Engineer: The target is a helix-turn-helix domain containing protein from the Bacillus cereus group, possibly a single domain of it: MDKMLQNLIHNKSDLRKIAILQILIDANEIVSSNDIARKLNYTNRTIINDISDLKTQLPDNWYIKSITSKGYKLKKPLIENASIVIKEYLINSALYNILLAIFEGKYYGLEKWSQLLFLNRTSLRKQLTAFKKTLEIFKLDWDYKNVQLIGEELNIRHFYCVFFSQCKGTS

The starting minibinder is: MSRLDRIKAKYPEPPPSASPPLREFWEFMLKRAEEARDNPNATPEERAEAYGHLRSFSEFLASRA

Predicted structure:
């Protein structure tokens, strides 16, 4: 999964679930929870719990079959891929929604963003601060008074080229 | 059919409902791709990046239409 996409999806459980789905898609066969846990460097129980959550969150016609004592197999429409699930997590990302709004000229303070996104101000600030390393690659930073990008216009445009390239297909 | 018309057929213009910043950015990406196409010093990778970005943004716009 692309690095900017990982940094936009704040929730580590969501990132782990995406990684689990990708392993199941790539294998296209039964994969044990132990193998998934080893590959992702998590506990077997964590992977089992994530798959349980995934089973309730999958798109229509996606199905994870649990095969007792062997593992899990994903069934999905042939033409669909992990991007459908990634879009659902991305649409709910605070950073993604803020960066889209900034792109469209909407600049709000932390308080208003907290209200619009239903996210407390401390959590919102943590997500913005964690994303600074990604912005620094593009020679950009945050203005926290009105949540906005600081930097040269061409660097802002380059950031959004990459942003839309790695977030493509979000509907 | 002009080169621009062929590009627009593959990389559709933003819908009429697209905000001015979205339309302006599509135009920026189109211009960037045309400049890469026409620059004899551009590497194949630079051209592919410019067109890849335009394609991805056109798909983004289509998904929101």
């Amino acid at each position: 999964m692309d690095k900017m996409l990982q940094n936009l999806i704040h929730n580590k459980s969501d990132l782990r679930k995406i990684a689990i789905l990708q392993i199941l898609i790539d294998a296209n066969e039964i994969v044990s929870s132990n193998d998934i846990a080893r590959k992702l460097n998590y506990t077997n129980r964590t992977i089992i719990n994530d798959i349980s959550d995934l089973k309730t969150q999958l798109p229509d016609n996606w199905y994870i079959k649990s095969i007792t004592s062997k593992g899990y197999k994903l069934k999905k429409p042939l033409i669909e891929n992990a991007s459908i699930v990634i879009k659902e997590y991305l649409i709910n990302s605070a950073l993604y929604n803020i960066l889209l709004a900034i792109f469209e000229g909407k600049y709000y303070g932390l308080e208003k963003w907290s209200q619009l996104l239903f996210l407390n101000r401390t959590s919102l600030r943590k997500q913005l601060t964690a994303f600074k390393k990604t912005l620094e690659i593009f020679k950009l930073d945050w203005d926290y008074k009105n949540v906005q990008l600081i930097g040269e216009e061409l660097n802002i445009r380059h950031f959004y080229c990459v942003f839309f390239s790695q977030c493509k297909g979000t509907s | 059919m002009s080169r621009l018309d062929r590009i627009k057929a593959k990389y559709p213009e933003p819908p009429p409902s697209a905000s001015p910043p979205l339309r302006e950015f599509w135009e920026f990406m189109l211009k960037r791709a045309e400049e890469a196409r026409d620059n004899p010093n551009a590497t194949p990778e630079e051209r592919a990046e410019a067109y890849g970005h335009l394609r991805s943004f056109s798909e983004f716009l289509a998904s929101r239409a």

What is the site like?

Analyst: It is mostly helical. The target's Tyr96, Leu100, Phe103, Leu154, Tyr160, Cys161 and Phe164 offer hydrophobic surface, alongside charged Lys87, Glu104, Arg157 and Lys168. Residues numbered up to 65 here are the binder's, and higher ones are the target's. All structures and binding effects come from computer prediction rather than experiment. The starting design, our first template, has no reliably modelled position on the target.

Engineer: What happens with arginine in place of Leu22 in the binder's second helix and tyrosine in place of Ser63 in its third?

Analyst: The result is a poorer predicted binder. Neither design docks convincingly, so contacts cannot say why.

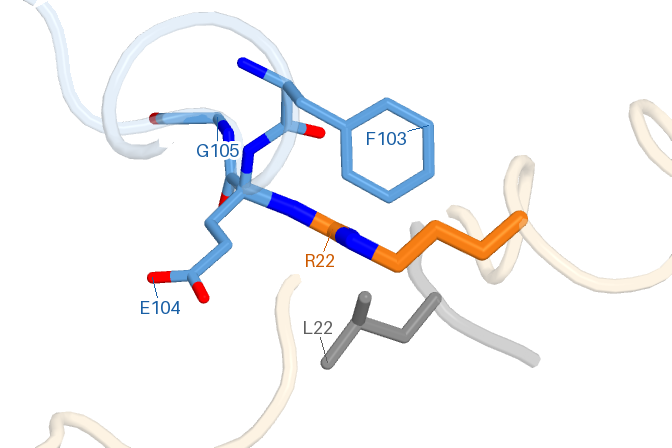
Arginine in place of Leu22 near the target's Phe103 and Glu104, with old side chains gray, new ones orange and target residues blue. In every panel, a dashed line is a polar contact in that particular model; the text goes by what most predictions agree on, which may be fewer bonds.

Engineer: And asparagine in place of Phe25 in the second helix, with arginine in place of Glu59 and tyrosine in place of Phe60 in the third?

Analyst: Computed binding goes down. The pose stays uncertain, and no single substitution can be blamed.

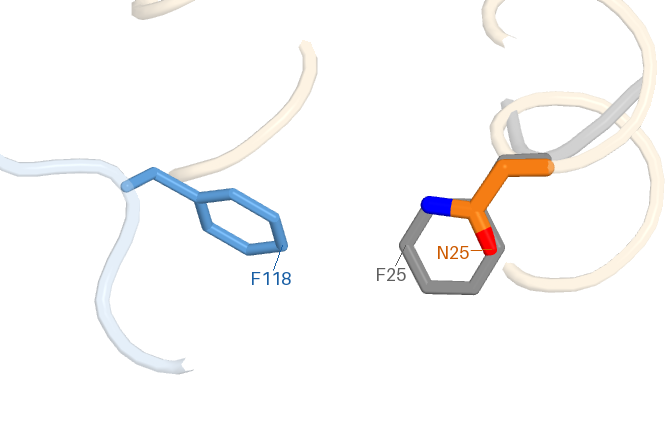
Asparagine in place of Phe25 with the target's Phe118, the old binder overlaid on the new pose.

Engineer: What about valine in place of His53, in the third helix?

Analyst: It is inferior by the score. The side chain becomes small and nonpolar, but there is no dependable interface to interpret.

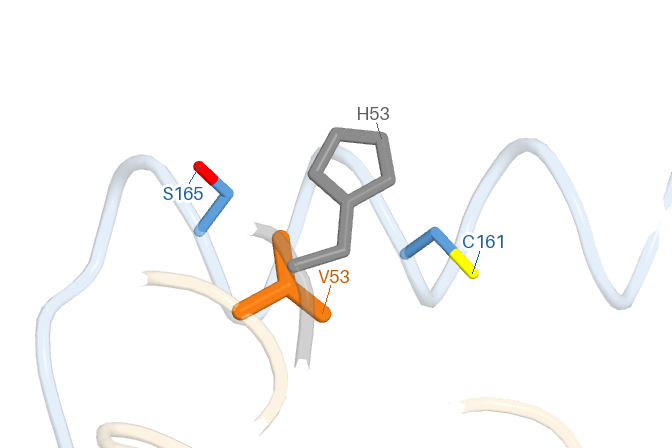
Valine in place of His53, with the target's Cys161 and Ser165.

Engineer: Suppose that helix takes isoleucine in place of His53, aspartate in place of Glu59 and lysine in place of Arg64?

Analyst: That is predicted to weaken binding. The last two keep their charges, and the binder still finds no settled position.

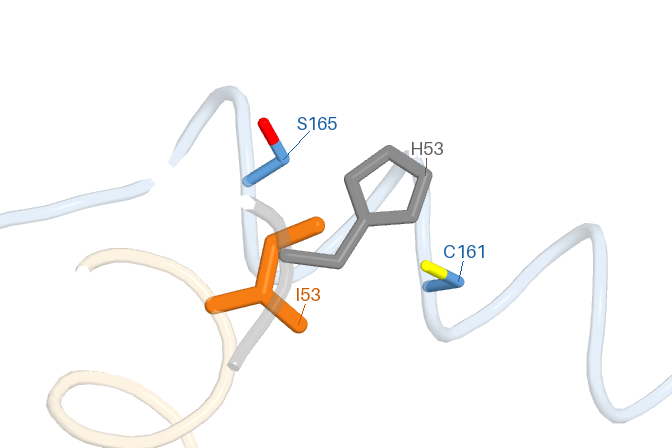
Isoleucine in place of His53, with the target's Cys161 and Ser165.

Engineer: How does isoleucine in place of Phe25 fare alone?

Analyst: Computed binding goes down. An aromatic ring gives way to a branched chain, but both placements are too uncertain to compare. The starting design remains the template.

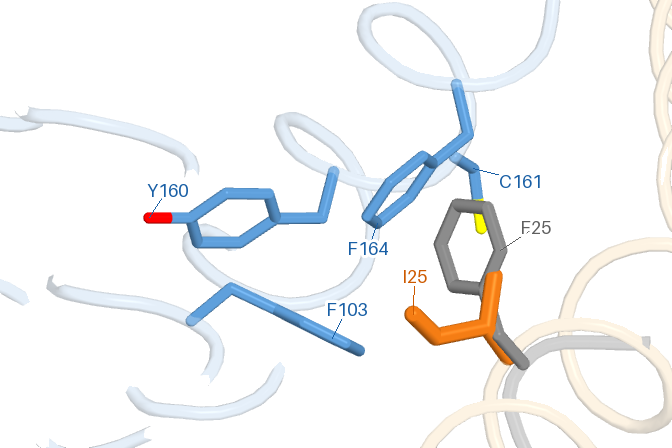
Isoleucine in place of Phe25 near the target's Phe103, Tyr160 and Phe164, the old binder overlaid on the new pose.

Engineer: Next, valine in place of Leu22 and glutamine in place of Phe28, both in the second helix?

Analyst: The modelled interface improves greatly, and this becomes the template. A credible pose appears, with Gln28 against the target's Arg157 and Val22 just grazing Phe103 and Glu104. This round alone cannot divide the credit.

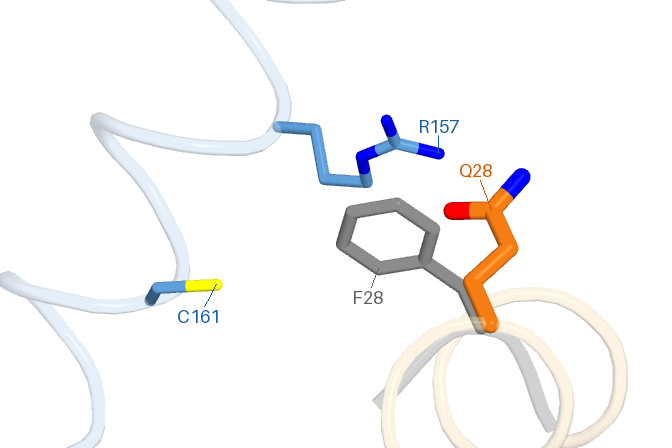
Glutamine in place of Phe28, with the target's Arg157 and Cys161.

Engineer: On that template, what about leucine in place of Phe25, tyrosine in place of Met29 and aspartate in place of Glu59?

Analyst: It is a far poorer predicted binder, with no trustworthy pose. In the template, Phe25 nestles among the target's Phe103, Tyr160, Cys161 and Phe164. Met29, a turn along the second helix, meets Arg157 and Cys161, while Glu59 forms a salt bridge with Lys168. A lost ring, added bulk or a shorter acid could each be responsible.

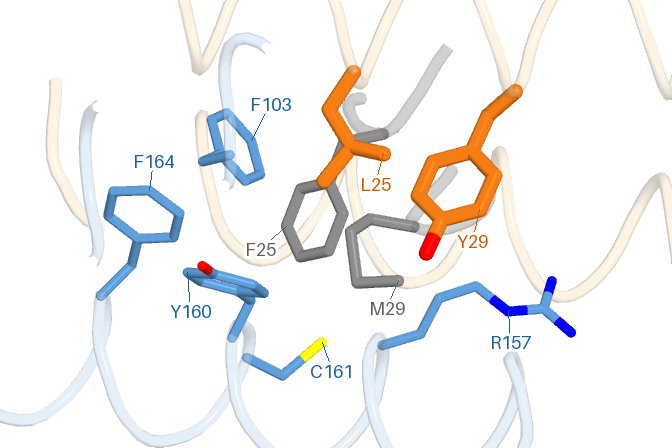
Leucine in place of Phe25 and tyrosine in place of Met29, near the target's Phe103, Arg157 and Cys161.

Engineer: And arginine in place of Met29, leucine in place of Phe57 and aspartate in place of Glu59?

Analyst: Computed binding goes down sharply, and the docking becomes uncertain. The template's Phe57, in the third helix, rests on the target's Phe103 and Phe164. Leucine may cover those rings less well, and Arg157 may repel the new arginine.

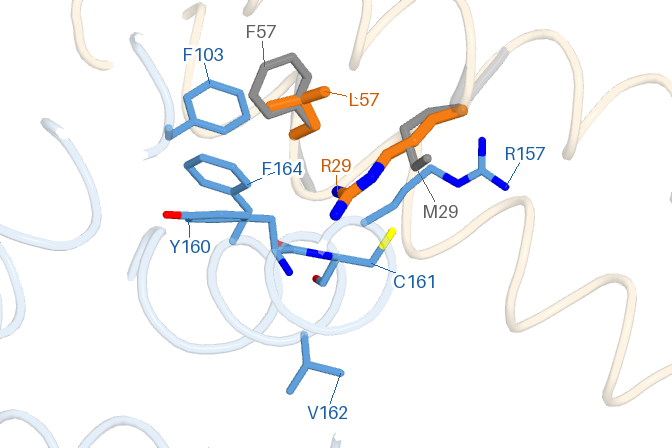
Arginine in place of Met29 and leucine in place of Phe57 near the target's Phe103, Arg157 and Phe164, overlaid on the earlier pose.

Engineer: What of leucine in place of Phe25 with histidine in place of Gln28?

Analyst: The modelled interface deteriorates badly, leaving no clear pose. Both the aromatic packing of Phe25 and the contact of Gln28 with Arg157 are disturbed. Leucine recurs here, which casts suspicion on it without isolating it.

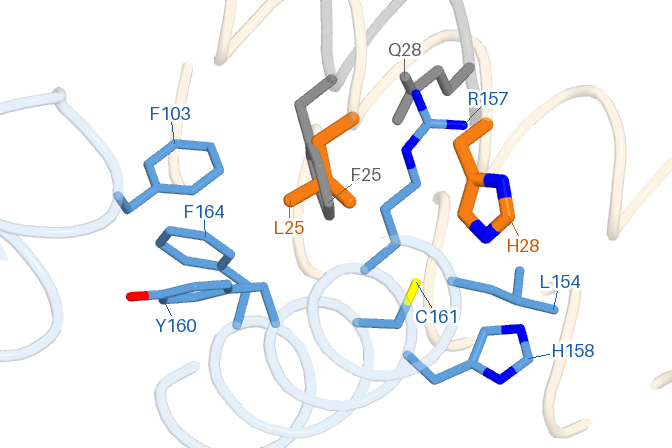
Leucine in place of Phe25 and histidine in place of Gln28, near the target's Phe103, Arg157 and Tyr160.

Engineer: Then aspartate in place of Phe25, phenylalanine in place of Gln28 and glutamine in place of His53?

Analyst: That is far inferior by the score, again without a reliable placement. Burying an acid among aromatic rings is probably costly, though the template's contacts from Gln28 to Arg157 and His53 to Cys161 are also at stake.

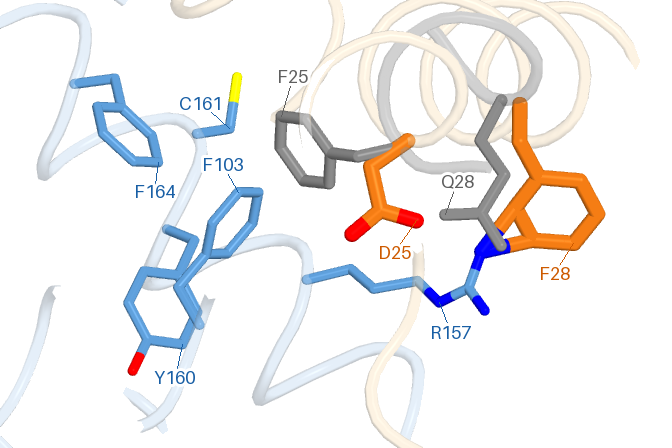
Aspartate in place of Phe25 and phenylalanine in place of Gln28, near the target's Phe103, Arg157 and Phe164.

Engineer: And phenylalanine in place of Gln28 by itself?

Analyst: It is a better predicted binder and the new template. The ring keeps the Arg157 contact and also reaches Leu154, plausibly because a broad nonpolar face suits both side chains. Only Val22 now differs from the start, so valine accounts for the gain over that design, although its faint contacts do not explain how.

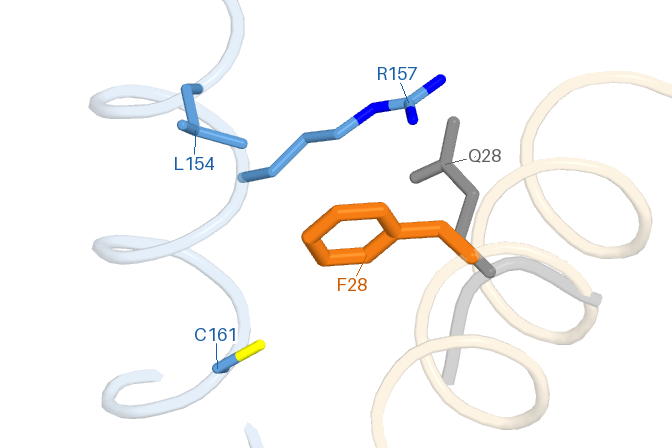
Phenylalanine in place of Gln28, with the target's Leu154, Arg157 and Cys161.

Engineer: How about valine in place of Phe28, histidine in place of Phe60 and glutamate in place of Arg64?

Analyst: This is predicted to weaken binding severely, and the pose becomes doubtful. In the template, Phe28 covers Leu154 and Arg157, Phe60 lies on Leu100 and Phe164, and Arg64 touches Ser171. Making those rings smaller or more polar likely costs hydrophobic packing.

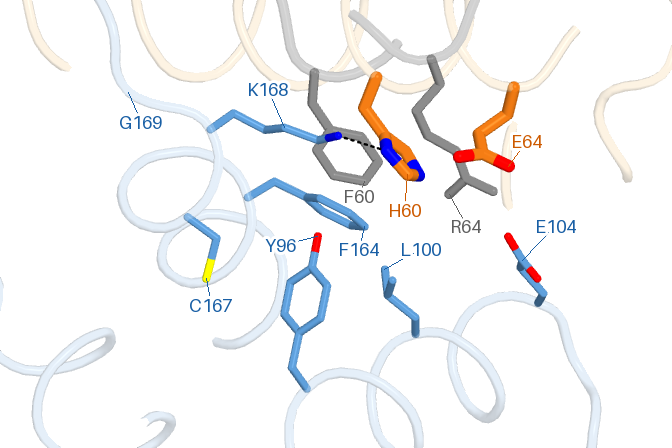
Histidine in place of Phe60 and glutamate in place of Arg64, near the target's Leu100, Phe164 and Lys168.

Engineer: What about methionine in place of Phe25, aspartate in place of Phe28 and valine in place of Arg64?

Analyst: Computed binding goes down steeply, with no convincing docking left. Flexible methionine may not match the flat ring of Phe25, and aspartate offers Leu154 little nonpolar surface. The substitutions' effects cannot be separated.

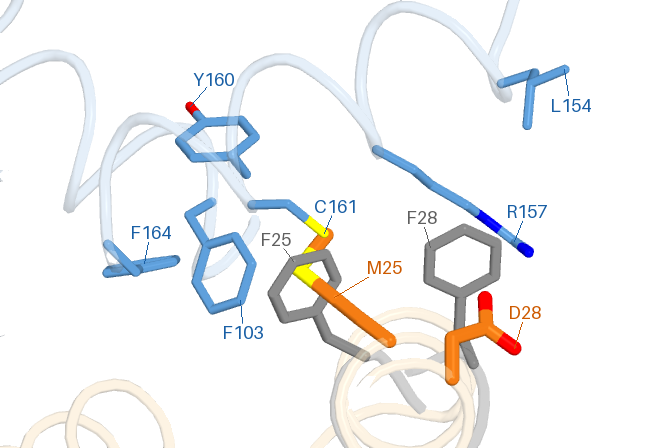
Methionine in place of Phe25 and aspartate in place of Phe28, near the target's Phe103, Leu154 and Arg157.

Engineer: And only lysine in place of Phe25?

Analyst: It is a much poorer predicted binder. This substitution alone unsettles the pose. Phe25 contacts the target's Phe103, Arg157, Tyr160, Cys161 and Phe164, a largely hydrophobic pocket that presumably resists a positive charge. Every replacement tried here removes the ring, so its shape may matter too.

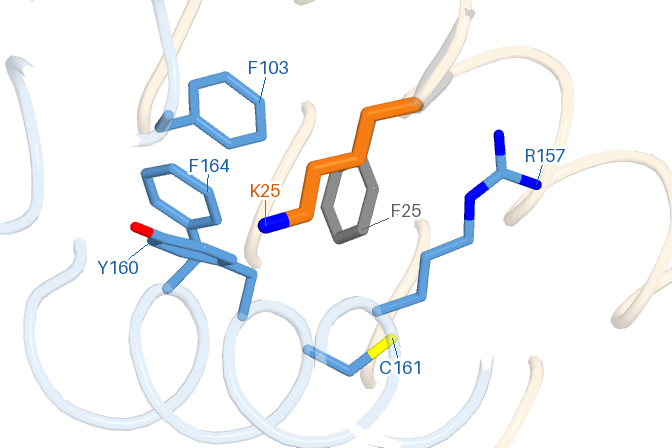
Lysine in place of Phe25 near the target's Phe103, Tyr160 and Phe164, overlaid on the earlier pose.

Engineer: What does valine in place of Pro21, in the second helix, do with threonine in place of Phe60?

Analyst: The modelled interface deteriorates greatly, though a pose survives. Val21 meets Phe103 where proline met Glu104. Thr60 touches Lys168 instead of Leu100 and Phe164, suggesting that it is too small to cover that hydrophobic patch. Either substitution may contribute.

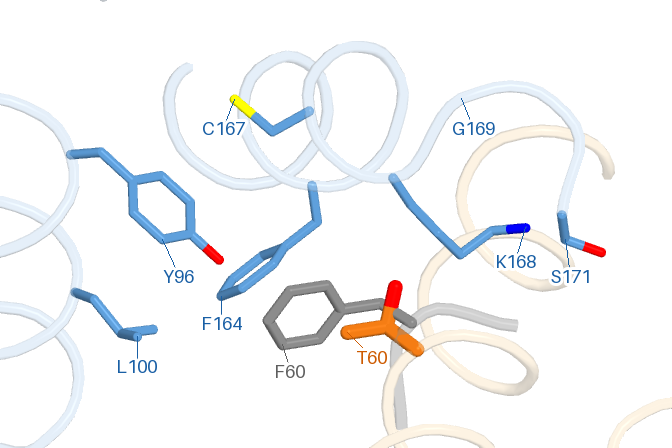
Threonine in place of Phe60, near the target's Leu100, Phe164 and Lys168.

Engineer: In the third helix, what about aspartate in place of Ser56, leucine in place of Ser58 and histidine in place of Ser63?

Analyst: Computed binding goes up, and all three enter the template. Ser56 simply touched the target's Ser165, whereas Asp56 hydrogen-bonds to it and also contacts Lys168, whose charge should suit an acid. His63 keeps serine's contact with Gly169 and adds a backbone hydrogen bond with Lys87. Position 58 has no lasting target contact either way. Phe60 also gains Tyr96 and Cys167, so the credit belongs to the set.

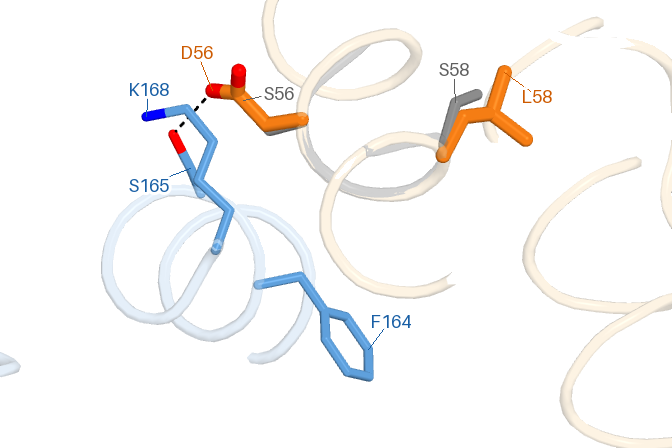
Aspartate in place of Ser56 and leucine in place of Ser58, with the target's Phe164, Ser165 and Lys168.

Engineer: And aspartate in place of Phe28 with valine in place of Phe57?

Analyst: That is far inferior by the score. Asp28 loses Leu154 and only brushes Arg157, despite their opposite charges. Val57 keeps Phe164 but trades Phe103 for Cys161 and Ser165. Phe60 gains a backbone hydrogen bond with Ser171 and Leu61 reaches Phe164, while His63 loses its bond with Lys87. The new contacts apparently cannot compensate for the missing rings.

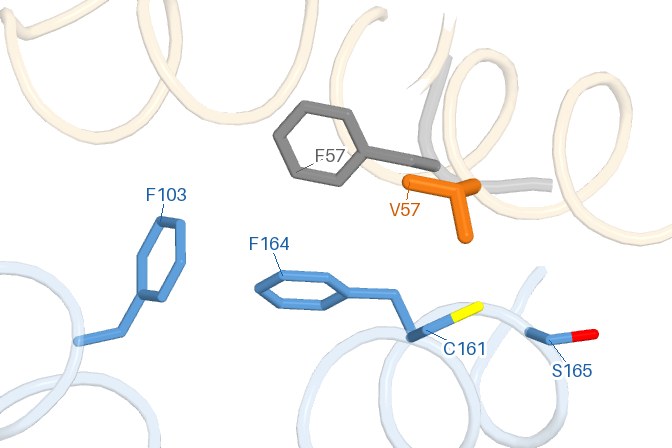
Valine in place of Phe57, with the target's Phe103, Cys161, Phe164 and Ser165.

Engineer: Which design comes out best overall?

Analyst: The template carrying Val22, Asp56, Leu58 and His63. It is a far better predicted binder than the start, with a confidently modelled interface: MSRLDRIKAKYPEPPPSASPPVREFWEFMLKRAEEARDNPNATPEERAEAYGHLRDFLEFLAHRA

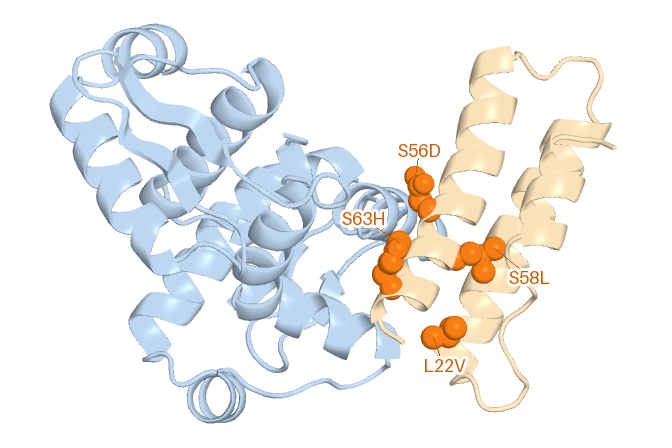
The whole final complex, with the target pale blue, the binder pale orange and side chains that differ from the start as orange spheres.

Engineer: So what does this target want from a binder?

Analyst: The predictions favor an aromatic core: the binder's Phe25 among the target's Phe103, Tyr160 and Phe164, Phe28 on Leu154 and Arg157, Phe57 on Phe103 and Phe164, and Phe60 across Tyr96, Leu100 and Phe164. Single substitutions support positions 25 and 28, while the case for 57 and 60 rests on combinations. Valine is favored over leucine at 22.

Around that core, the best model has Met29 and His53 on Cys161, Pro21 and a hydrogen-bonding Ser19 at Glu104, acidic Asp56 and Glu59 beside Lys168, and His63 near Lys87. The predictions argue against shrinking the core phenylalanines or putting charges in their place, especially at position 25.